Q: The target is a STAS domain-containing protein from Desulfobacterales, possibly one domain of it, and the binder is a nanobody.

Target sequence: MDTEIVKNEKDGFALLSIIGSFSIYEATRLRDEFIRCFDAHKGLILDLGEVSECDTAGVQLLCSARRTAQNEGKGFAIEKPSKSVINAVTSIGLDSGEVLEIQRLSREALFATPPEG

Starting nanobody: EVQLVESGGGVVQPGGSLRLSCAASGSTSNIRAMAWYRQAPGKQRELVALILSGGSTNSADSVKGRFTISRVNAKDTVYLQMNSLRPEDTALYYCYMLRRVGGELIKYWGQGTLVTVSS

Predicted structure:
Amino acid sequence: MDTEIVKNEKDGFALLSIIGSFSIYEATRLRDEFIRCFDAHKGLILDLGEVSECDTAGVQLLCSARRTAQNEGKGFAIEKPSKSVINAVTSIGLDSGEVLEIQRLSREALFATPPEG
Amino acid sequence: EVQLVESGGGVVQPGGSLRLSCAASGSTSNIRAMAWYRQAPGKQRELVALILSGGSTNSADSVKGRFTISRVNAKDTVYLQMNSLRPEDTALYYCYMLRRVGGELIKYWGQGTLVTVSS
């Protein structure tokens, strides 16, 4: 199972487009990349629209990234989660609205106040 | 087996426009992403613009509002429309394609097409 991470920057945020597997097999690589992005930027935006596979480890990565952002006063947003991501979140009993926090607000509003959660 | 062929590079004055194209030959099934990268002399290769299979696009901040990536669905051809060109856009521009083959993601790179913006 393979994962490609395409990195960009957008308004001082790291923007990662994750393509392929968002799972236990890539968990360490993905976690390390998230940490690097939080260290270097105001926050992290994940485009998960091309995630083809997601498991419990993938969901835990999302929860951990959100917790890290909250603890460090940094932004975190998930854009266009694929069906695989949504299914994984809901299949373990989590509220997909709370975990995924699909962005409909301006990025300025996200950067101003970290969400409580 | 899959080869990417870029075209449309050249010499242009500042403020000018160019359109790069990239055509894939060979198997074109299950394309997950296409992109343009560039590399200026002495610099690392950087993302210019990305288009995902679902149609979502992202561009580097340095080219935002000036460059547009697009894709012709039936032909597996990607374009980069470059407007308001600046001398700092001078670089070798590479086409990139990501395909899913079985359970694997396979990366393909073109040879590059040179864009020179002379002041």
């Amino acid at each position: 199972m393979d994962t490609e991470i395409v990195k960009n920057e957008k308004d001082g945020f790291a923007l990662l487009s994750i393509i392929g597997s968002f799972s236990i097999y890539e968990a360490t690589r993905l976690r390390d990349e998230f940490i690097r992005c939080f260290d270097a930027h105001k926050g992290l935006i994940l485009d998960l629209g091309e995630v083809s596979e997601c498991d419990t480890a993938g969901v835990q990565l999302l929860c951990s990234a959100r917790r890290t952002a909250q603890n460090e006063g940094k932004g975190f947003a998930i854009e266009k989660p694929s069906k695989s991501v949504i299914n994984a979140v809901t299949s373990i009993g989590l509220d997909s609205g709370e975990v995924l926090e699909i962005q409909r607000l301006s990025r300025e509003a996200l950067f101003a106040t970290p969400p409580e959660g | 087996e899959v080869q990417l062929v870029e075209s449309g590079g050249g010499v242009v004055q500042p403020g000018g426009s160019l359109r790069l194209s990239c055509a894939a030959s060979g198997s074109t099934s299950n394309i997950r992403a296409m992109a343009w990268y560039r590399q200026a002399p002495g610099k690392q290769r950087e993302l210019v613009a990305l288009i995902l299979s679902g149609g979502s696009t992202n561009s580097a901040d340095s080219v935002k509002g000036r460059f547009t990536i697009s894709r012709v669905n039936a032909k597996d051809t990607v374009y980069l429309q470059m407007n308001s060109l600046r001398p700092e856009d001078t670089a070798l521009y590479y086409c990139y394609m990501l395909r899913r083959v079985g359970g694997e993601l396979i990366k393909y790179w073109g040879q590059g097409t040179l864009v020179t913006v002379s002041s």

How does the starting design sit?

A: All structures and binding changes here are computed, not measured. Numbering runs sequentially along each chain, without an antibody scheme. The nanobody covers a strand surface of the target and its neighbouring loops. Binder Leu47 and Leu50 rest on target Val6, while binder Arg32, Leu52 and Leu98 gather around target Ile19.

Acidic residues flank this patch. Target Glu50 forms a salt bridge with Arg32 in CDR1 and hydrogen bonds with Ser53 and Gly54 in CDR2. Target Glu4 forms a hydrogen bond with Tyr96 and a salt bridge with Lys107, both in CDR3.

Q: What does S56F do to predicted affinity?

A: It reduces it sharply. Ser56, in CDR2, only grazes target Asp47 and Lys80, and with phenylalanine there the complex has no reliable pose. A large nonpolar ring may fit poorly beside these charged residues. The starting design remains the baseline, the best so far.

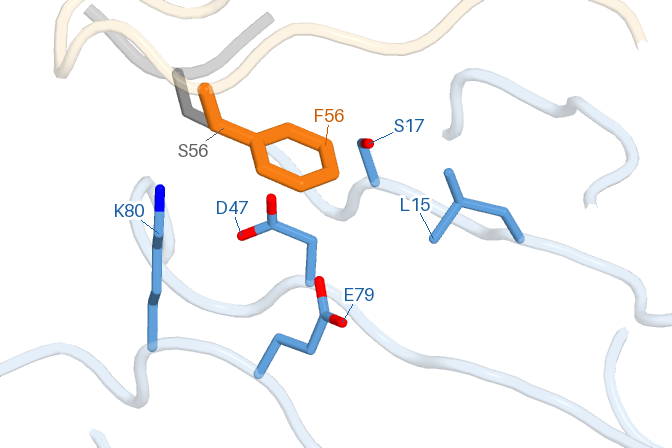
S56F near target Asp47 and Lys80, with the old side chain in gray, the new one in orange and target residues in blue. Dashes in these pictures mark polar contacts in a single prediction; only those that persist from model to model count as bonds in the text.

Q: Characterise the predicted outcome of L105F.

A: Binding is impaired. Leu105, in CDR3, lies against target Asp2 and Thr3 and makes a backbone hydrogen bond to Asp2. Phenylalanine also reaches target Glu4, Ile19 and Gly20, but loses that bond. Binder Arg32 gains a hydrogen bond to the backbone of target Glu50, while those from binder Tyr96 to target Glu4 and binder Arg100 to target Ser52 disappear. Broader packing apparently fails to pay for the disturbed polar contacts, so leucine stays.

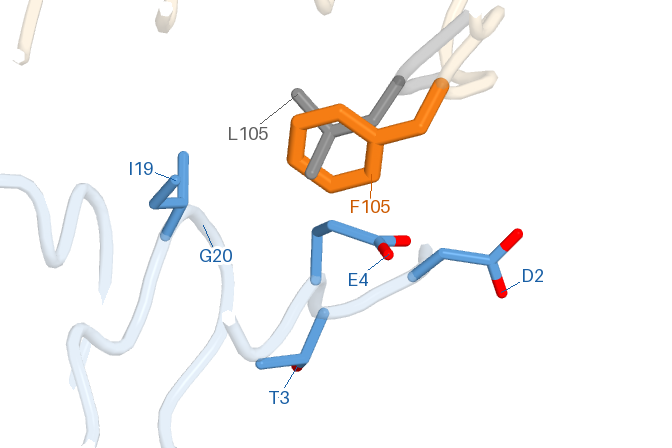
L105F with target Asp2, Thr3, Glu4, Ile19 and Gly20.

Q: Would swapping in L52Y+L98R be an upgrade?

A: No, a large predicted downgrade. Leu52 in CDR2 and Leu98 in CDR3 both contact target Ile19, and they also touch target Glu50 and Glu4, respectively. The variant has no dependable pose. Both mutations bring polar groups to a hydrophobic contact, but this pair cannot show which is responsible. Neither is kept.

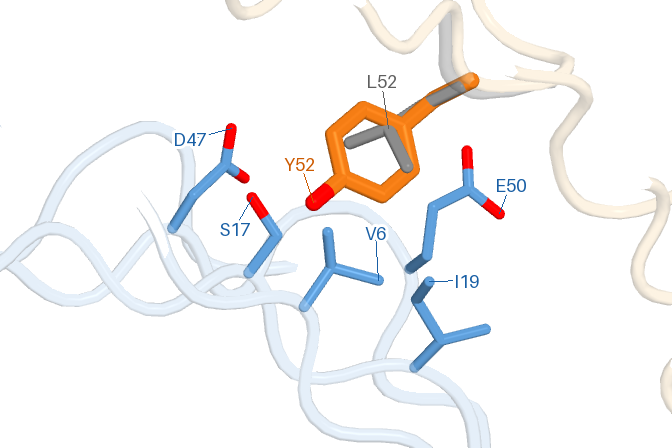
L52Y, with the variant overlaid on the earlier design's pose, near target Ile19 and Glu50.

Q: How does L52Y alone rank against the baseline?

A: Far below it in predicted binding. The fit of Leu52 against target Ile19 and Glu50 again gives way to an uncertain pose. Tyrosine is therefore enough to cause the damage, and the effect of L98R by itself stays unknown. A flat ring may be a poor match for the space a branched leucine fills.

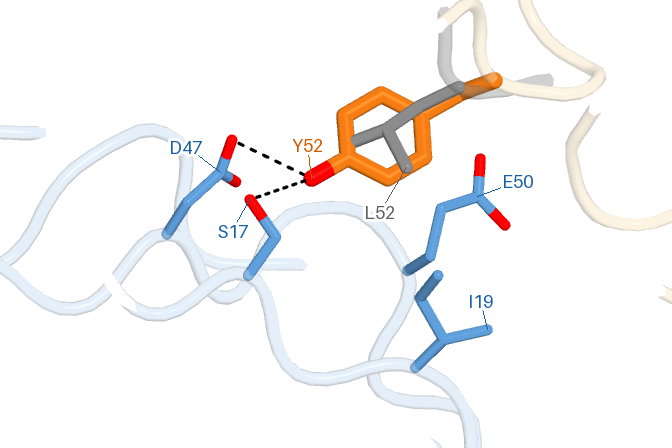
L52Y beside target Ser17, Ile19, Asp47 and Glu50.

Q: What would you expect N58Q to do to binding strength?

A: The prediction is that it strengthens it greatly. Asn58, in CDR2, simply rests on target Leu15. Glutamine keeps that contact and adds hydrogen bonds to target Asn8 and Ser17. Its extra methylene probably lets the same amide group, which can both donate and accept hydrogen bonds, reach partners that asparagine cannot. N58Q joins the baseline.

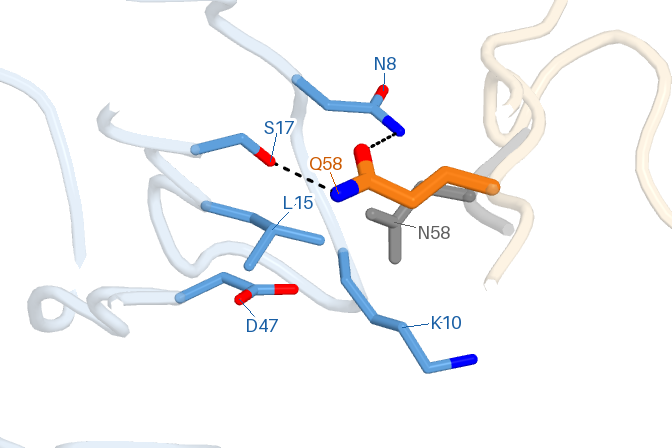
N58Q among target Asn8, Leu15 and Ser17.

Q: Is the interaction likely to be reinforced by Y96W+G103R?

A: Yes, it is predicted to be reinforced. Both positions are in CDR3. Tyr96 hydrogen-bonds to target Glu4, whereas tryptophan gives up that bond and lies against Glu4 and Val6. Gly103 hardly reaches target Met1 and Asp2, whereas arginine settles against Met1. Binder Leu105 also gains contact with target Ile19, and binder Lys107 packs against target Glu4.

More buried surface and a positive charge near an acidic region are both plausible benefits, but the credit cannot be divided. Both mutations are carried forward.

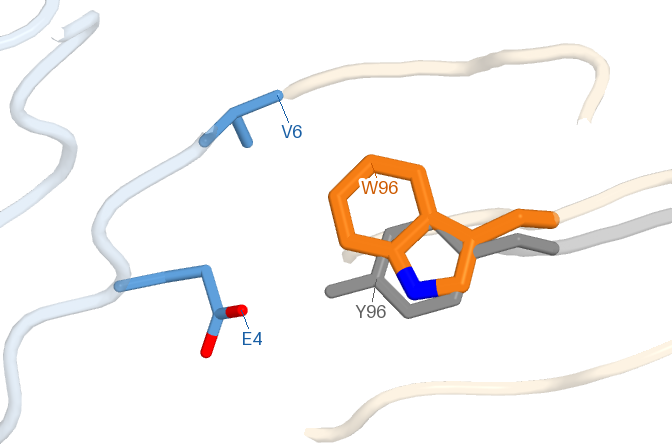
Y96W beside target Glu4 and Val6.

Q: What happens to affinity with L98A+E104Q?

A: It drops in the prediction. Alanine at CDR3 position 98 loses leucine's contacts with target Glu4 and Ile19. Nearby Glu104 only brushes target Asp2, and glutamine has no lasting contact. Binder Leu52 also leaves target Ile19, and binder Gly54 loses its bond to target Glu50. An unfavourable approach between binder Asp61 and target Asp11 disappears too. A gap beside Ile19 is a reasonable explanation for the drop, though neither mutation is isolated. The baseline stands.

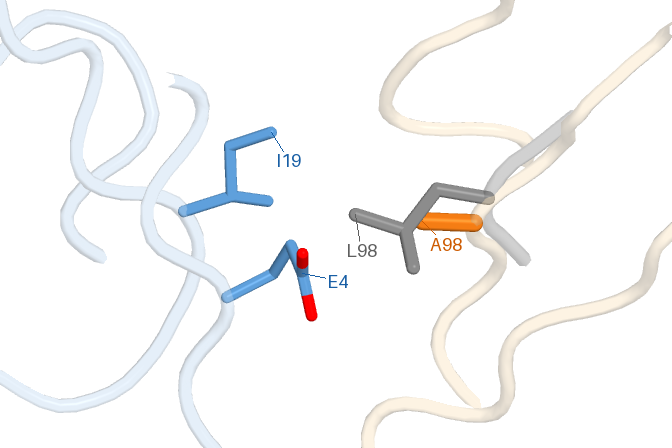
L98A with target Glu4 and Ile19.

Q: How would you describe the binding outcome of L52W?

A: Modelled binding is impaired. Tryptophan retains leucine's contacts with target Ile19 and Glu50 and adds Ser17. However, binder Ser53 and Gly54 lose hydrogen bonds to target Glu50, and binder Gln58 comes off target Leu15. The ring seems to displace its CDR2 neighbours, so Leu52 stays. Size cannot be the whole story, since the smaller tyrosine fares worse.

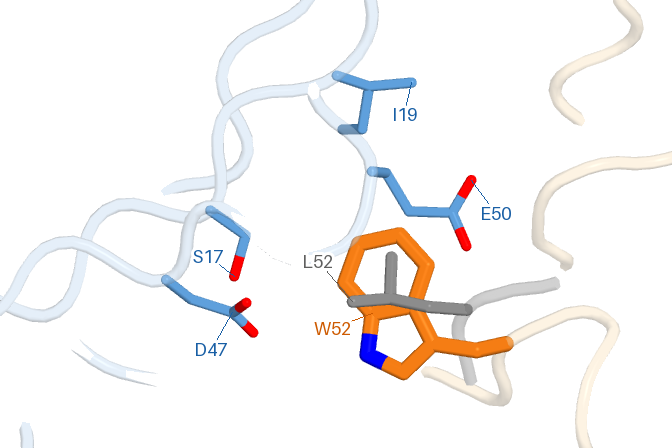
L52W against target Ser17, Ile19 and Glu50.

Q: Suppose L105W+K107H is swapped in. Is that an upgrade?

A: No, a predicted downgrade. Tryptophan at 105 adds contact with target Glu4 and trades leucine's backbone hydrogen bond to target Asp2 for a bond to the backbone of Met1. Histidine at 107, usually uncharged, replaces lysine's salt bridge to Glu4 with a hydrogen bond.

There are gains elsewhere, including a bond from binder Gln58 to target Asp47. But binder Leu47, Trp96 and Leu98 lose packing against target Val6, Glu4 and Ile19, respectively. Either the added bulk or the lost charge could be responsible, and both mutations are dropped.

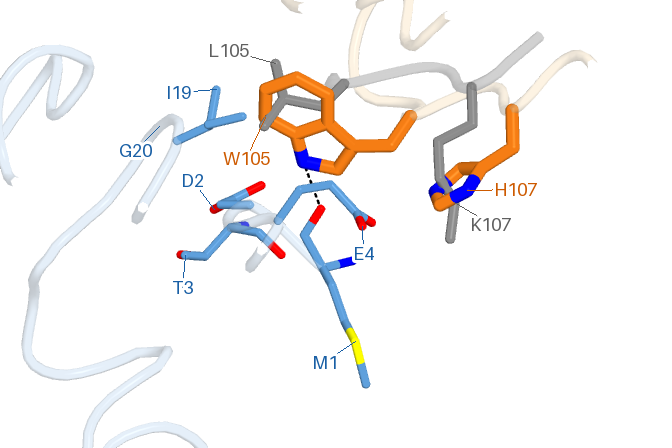
L105W+K107H with target Met1, Asp2, Thr3, Glu4 and Ile19.

Q: Where does G54N rank relative to the baseline?

A: Below it in predicted binding. Asparagine keeps the backbone hydrogen bond from this CDR2 position to target Glu50 and adds packing there, while binder Arg103 loses contact with target Met1. The contacts do not clearly explain the result. Glycine may allow a loop shape that other residues adopt less easily, and it is retained.

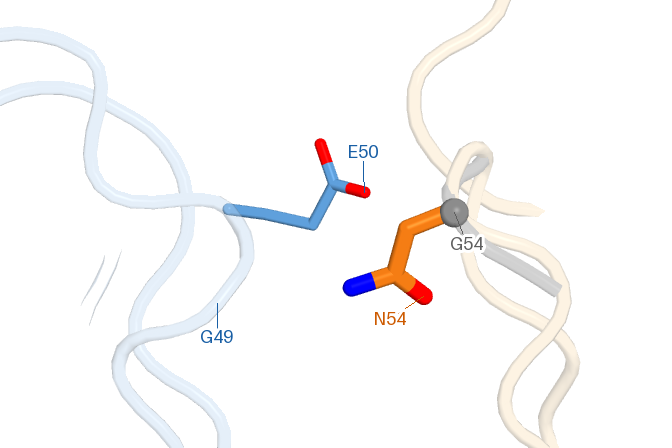
G54N next to target Gly49 and Glu50.

Q: What effect, if any, do you expect from K107Y?

A: Much weaker predicted binding. Lys107 lies along target Glu4 and pairs with its negative charge. With tyrosine, the nanobody cannot be placed reliably. Together with the histidine-containing variant, this suggests that a flexible, positive side chain matters here, so lysine stays.

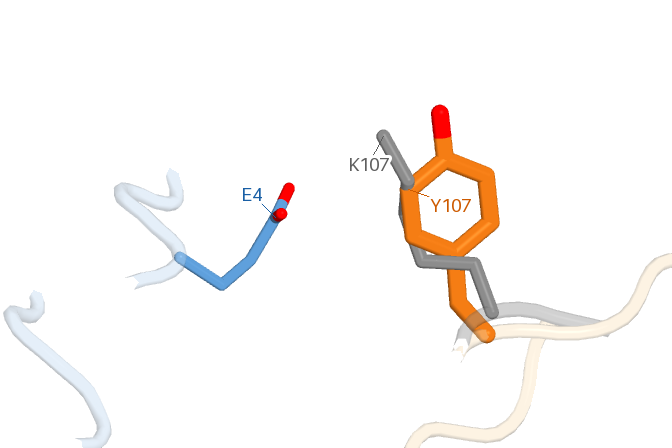
K107Y, with the variant overlaid on the earlier design's pose, beside target Glu4.

Q: Is L98Y likely to reinforce the interaction?

A: No, it is predicted to undermine it severely. Like leucine, tyrosine touches target Glu4 and Ile19, and it adds a hydrogen bond to the Glu4 backbone. Yet binder Arg103 loses target Met1, and binder Leu105 loses target Thr3. The ring may push CDR3 out of position, although these changes only partly account for so large a loss. The mutation is discarded.

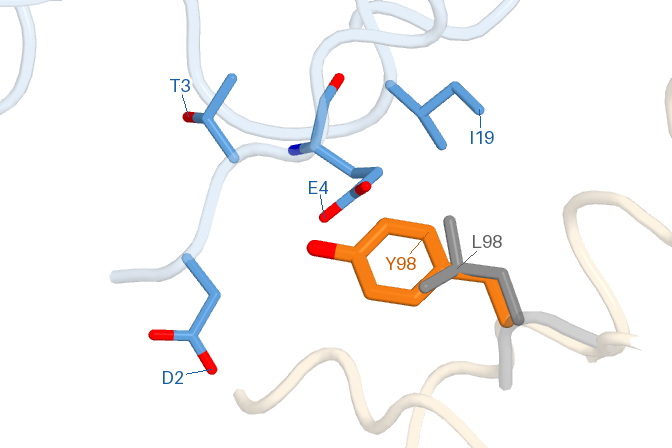
L98Y near target Asp2, Thr3, Glu4 and Ile19.

Q: What does L98M do to affinity?

A: It reduces predicted affinity. Methionine touches the same target residues as leucine, Glu4 and Ile19, and binder Arg103 even gains a backbone hydrogen bond with target Asp2. The contacts offer no explanation. Leucine's branched, less flexible side chain may simply fit better, and it remains in place.

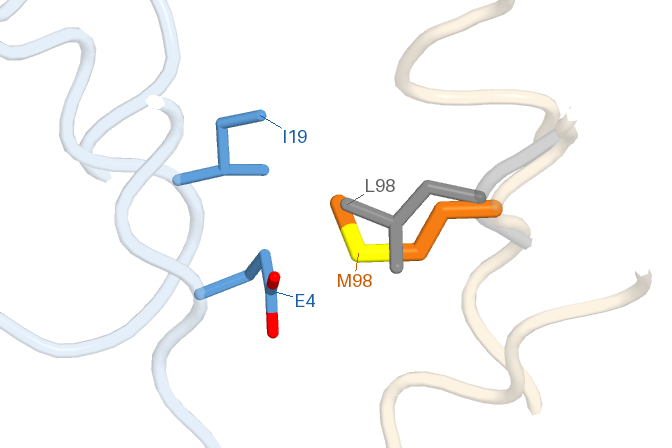
L98M against target Glu4 and Ile19.

Q: Characterise the outcome of E104K.

A: Predicted binding improves. Lysine, like glutamate, only skims target Asp2, while neighbouring binder Arg103 gains a backbone-to-backbone hydrogen bond with that residue. The same bond appears with L98M, so it is unlikely to be the whole reason. Reversing the charge probably turns repulsion from this acidic region into attraction, which needs no close contact. E104K enters the baseline.

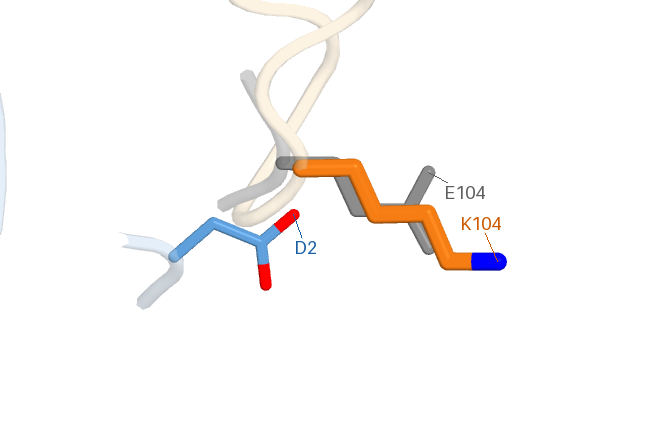
E104K near target Asp2.

Q: Would L50R be an upgrade for binding?

A: No, a major predicted downgrade. Leu50, in CDR2, makes a hydrophobic contact with target Val6, and the arginine variant has no trustworthy pose. Burying a long, charged side chain against valine is probably costly, even on an acidic target. Leucine is kept.

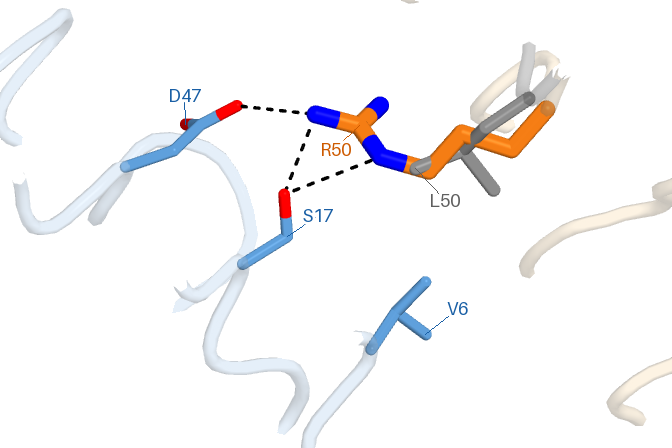
L50R with target Val6, Ser17 and Asp47.

Q: How should L52H be ranked against the baseline?

A: Below it, by prediction. Histidine preserves leucine's contacts with target Ile19 and Glu50, so the contacts alone do not explain the loss. As with tyrosine and tryptophan, a ring bearing a polar group seems to suit this spot less well than leucine. The baseline is unchanged.

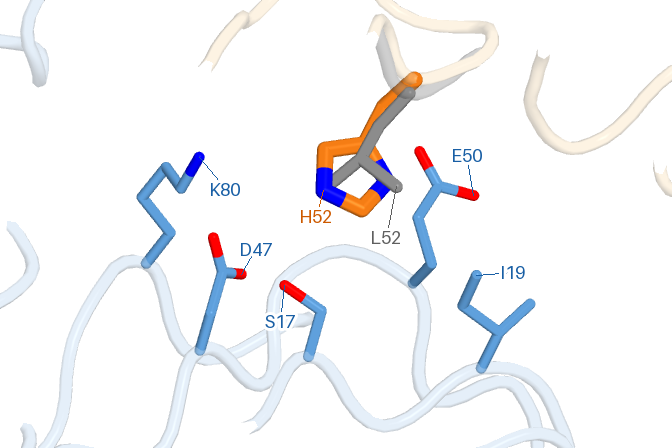
L52H near target Ser17, Ile19 and Glu50.

Q: Which design is best overall?

A: The one carrying N58Q+Y96W+G103R+E104K. It is predicted to bind far better than the starting design, with a confidently modelled interface in which binder Arg103 also forms a salt bridge with target Glu53.

Final nanobody: EVQLVESGGGVVQPGGSLRLSCAASGSTSNIRAMAWYRQAPGKQRELVALILSGGSTQSADSVKGRFTISRVNAKDTVYLQMNSLRPEDTALYYCWMLRRVGRKLIKYWGQGTLVTVSS

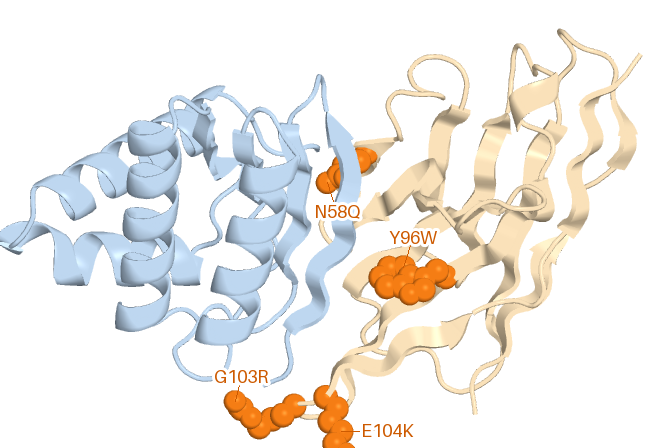
The whole final complex, with the target in pale blue, the binder in pale orange and the side chains that differ from the start as orange spheres.

Q: What does this target want from a binder?

A: The predictions favor a close-fitting hydrophobic centre, with binder Leu47 and Leu50 on target Val6 and binder Leu52, Leu98 and Leu105 around target Ile19. Binder Gln58 supplies an amide long enough to reach target Asn8 and Ser17. Binder Trp96 and Arg103 are favored as a pair.

Around that centre, they favor positive charge facing the target's acids: binder Arg32 at Glu50, Lys107 at Glu4 and Lys104 near Asp2. Binder Ser53 and Gly54 should keep their hydrogen bonds to target Glu50.

They disfavor rings at binder positions 52, 56, 98, 105 and 107, arginine at 50, methionine at 98 and asparagine at 54. An added contact is no guarantee of better predicted binding, especially when it costs the contacts around it.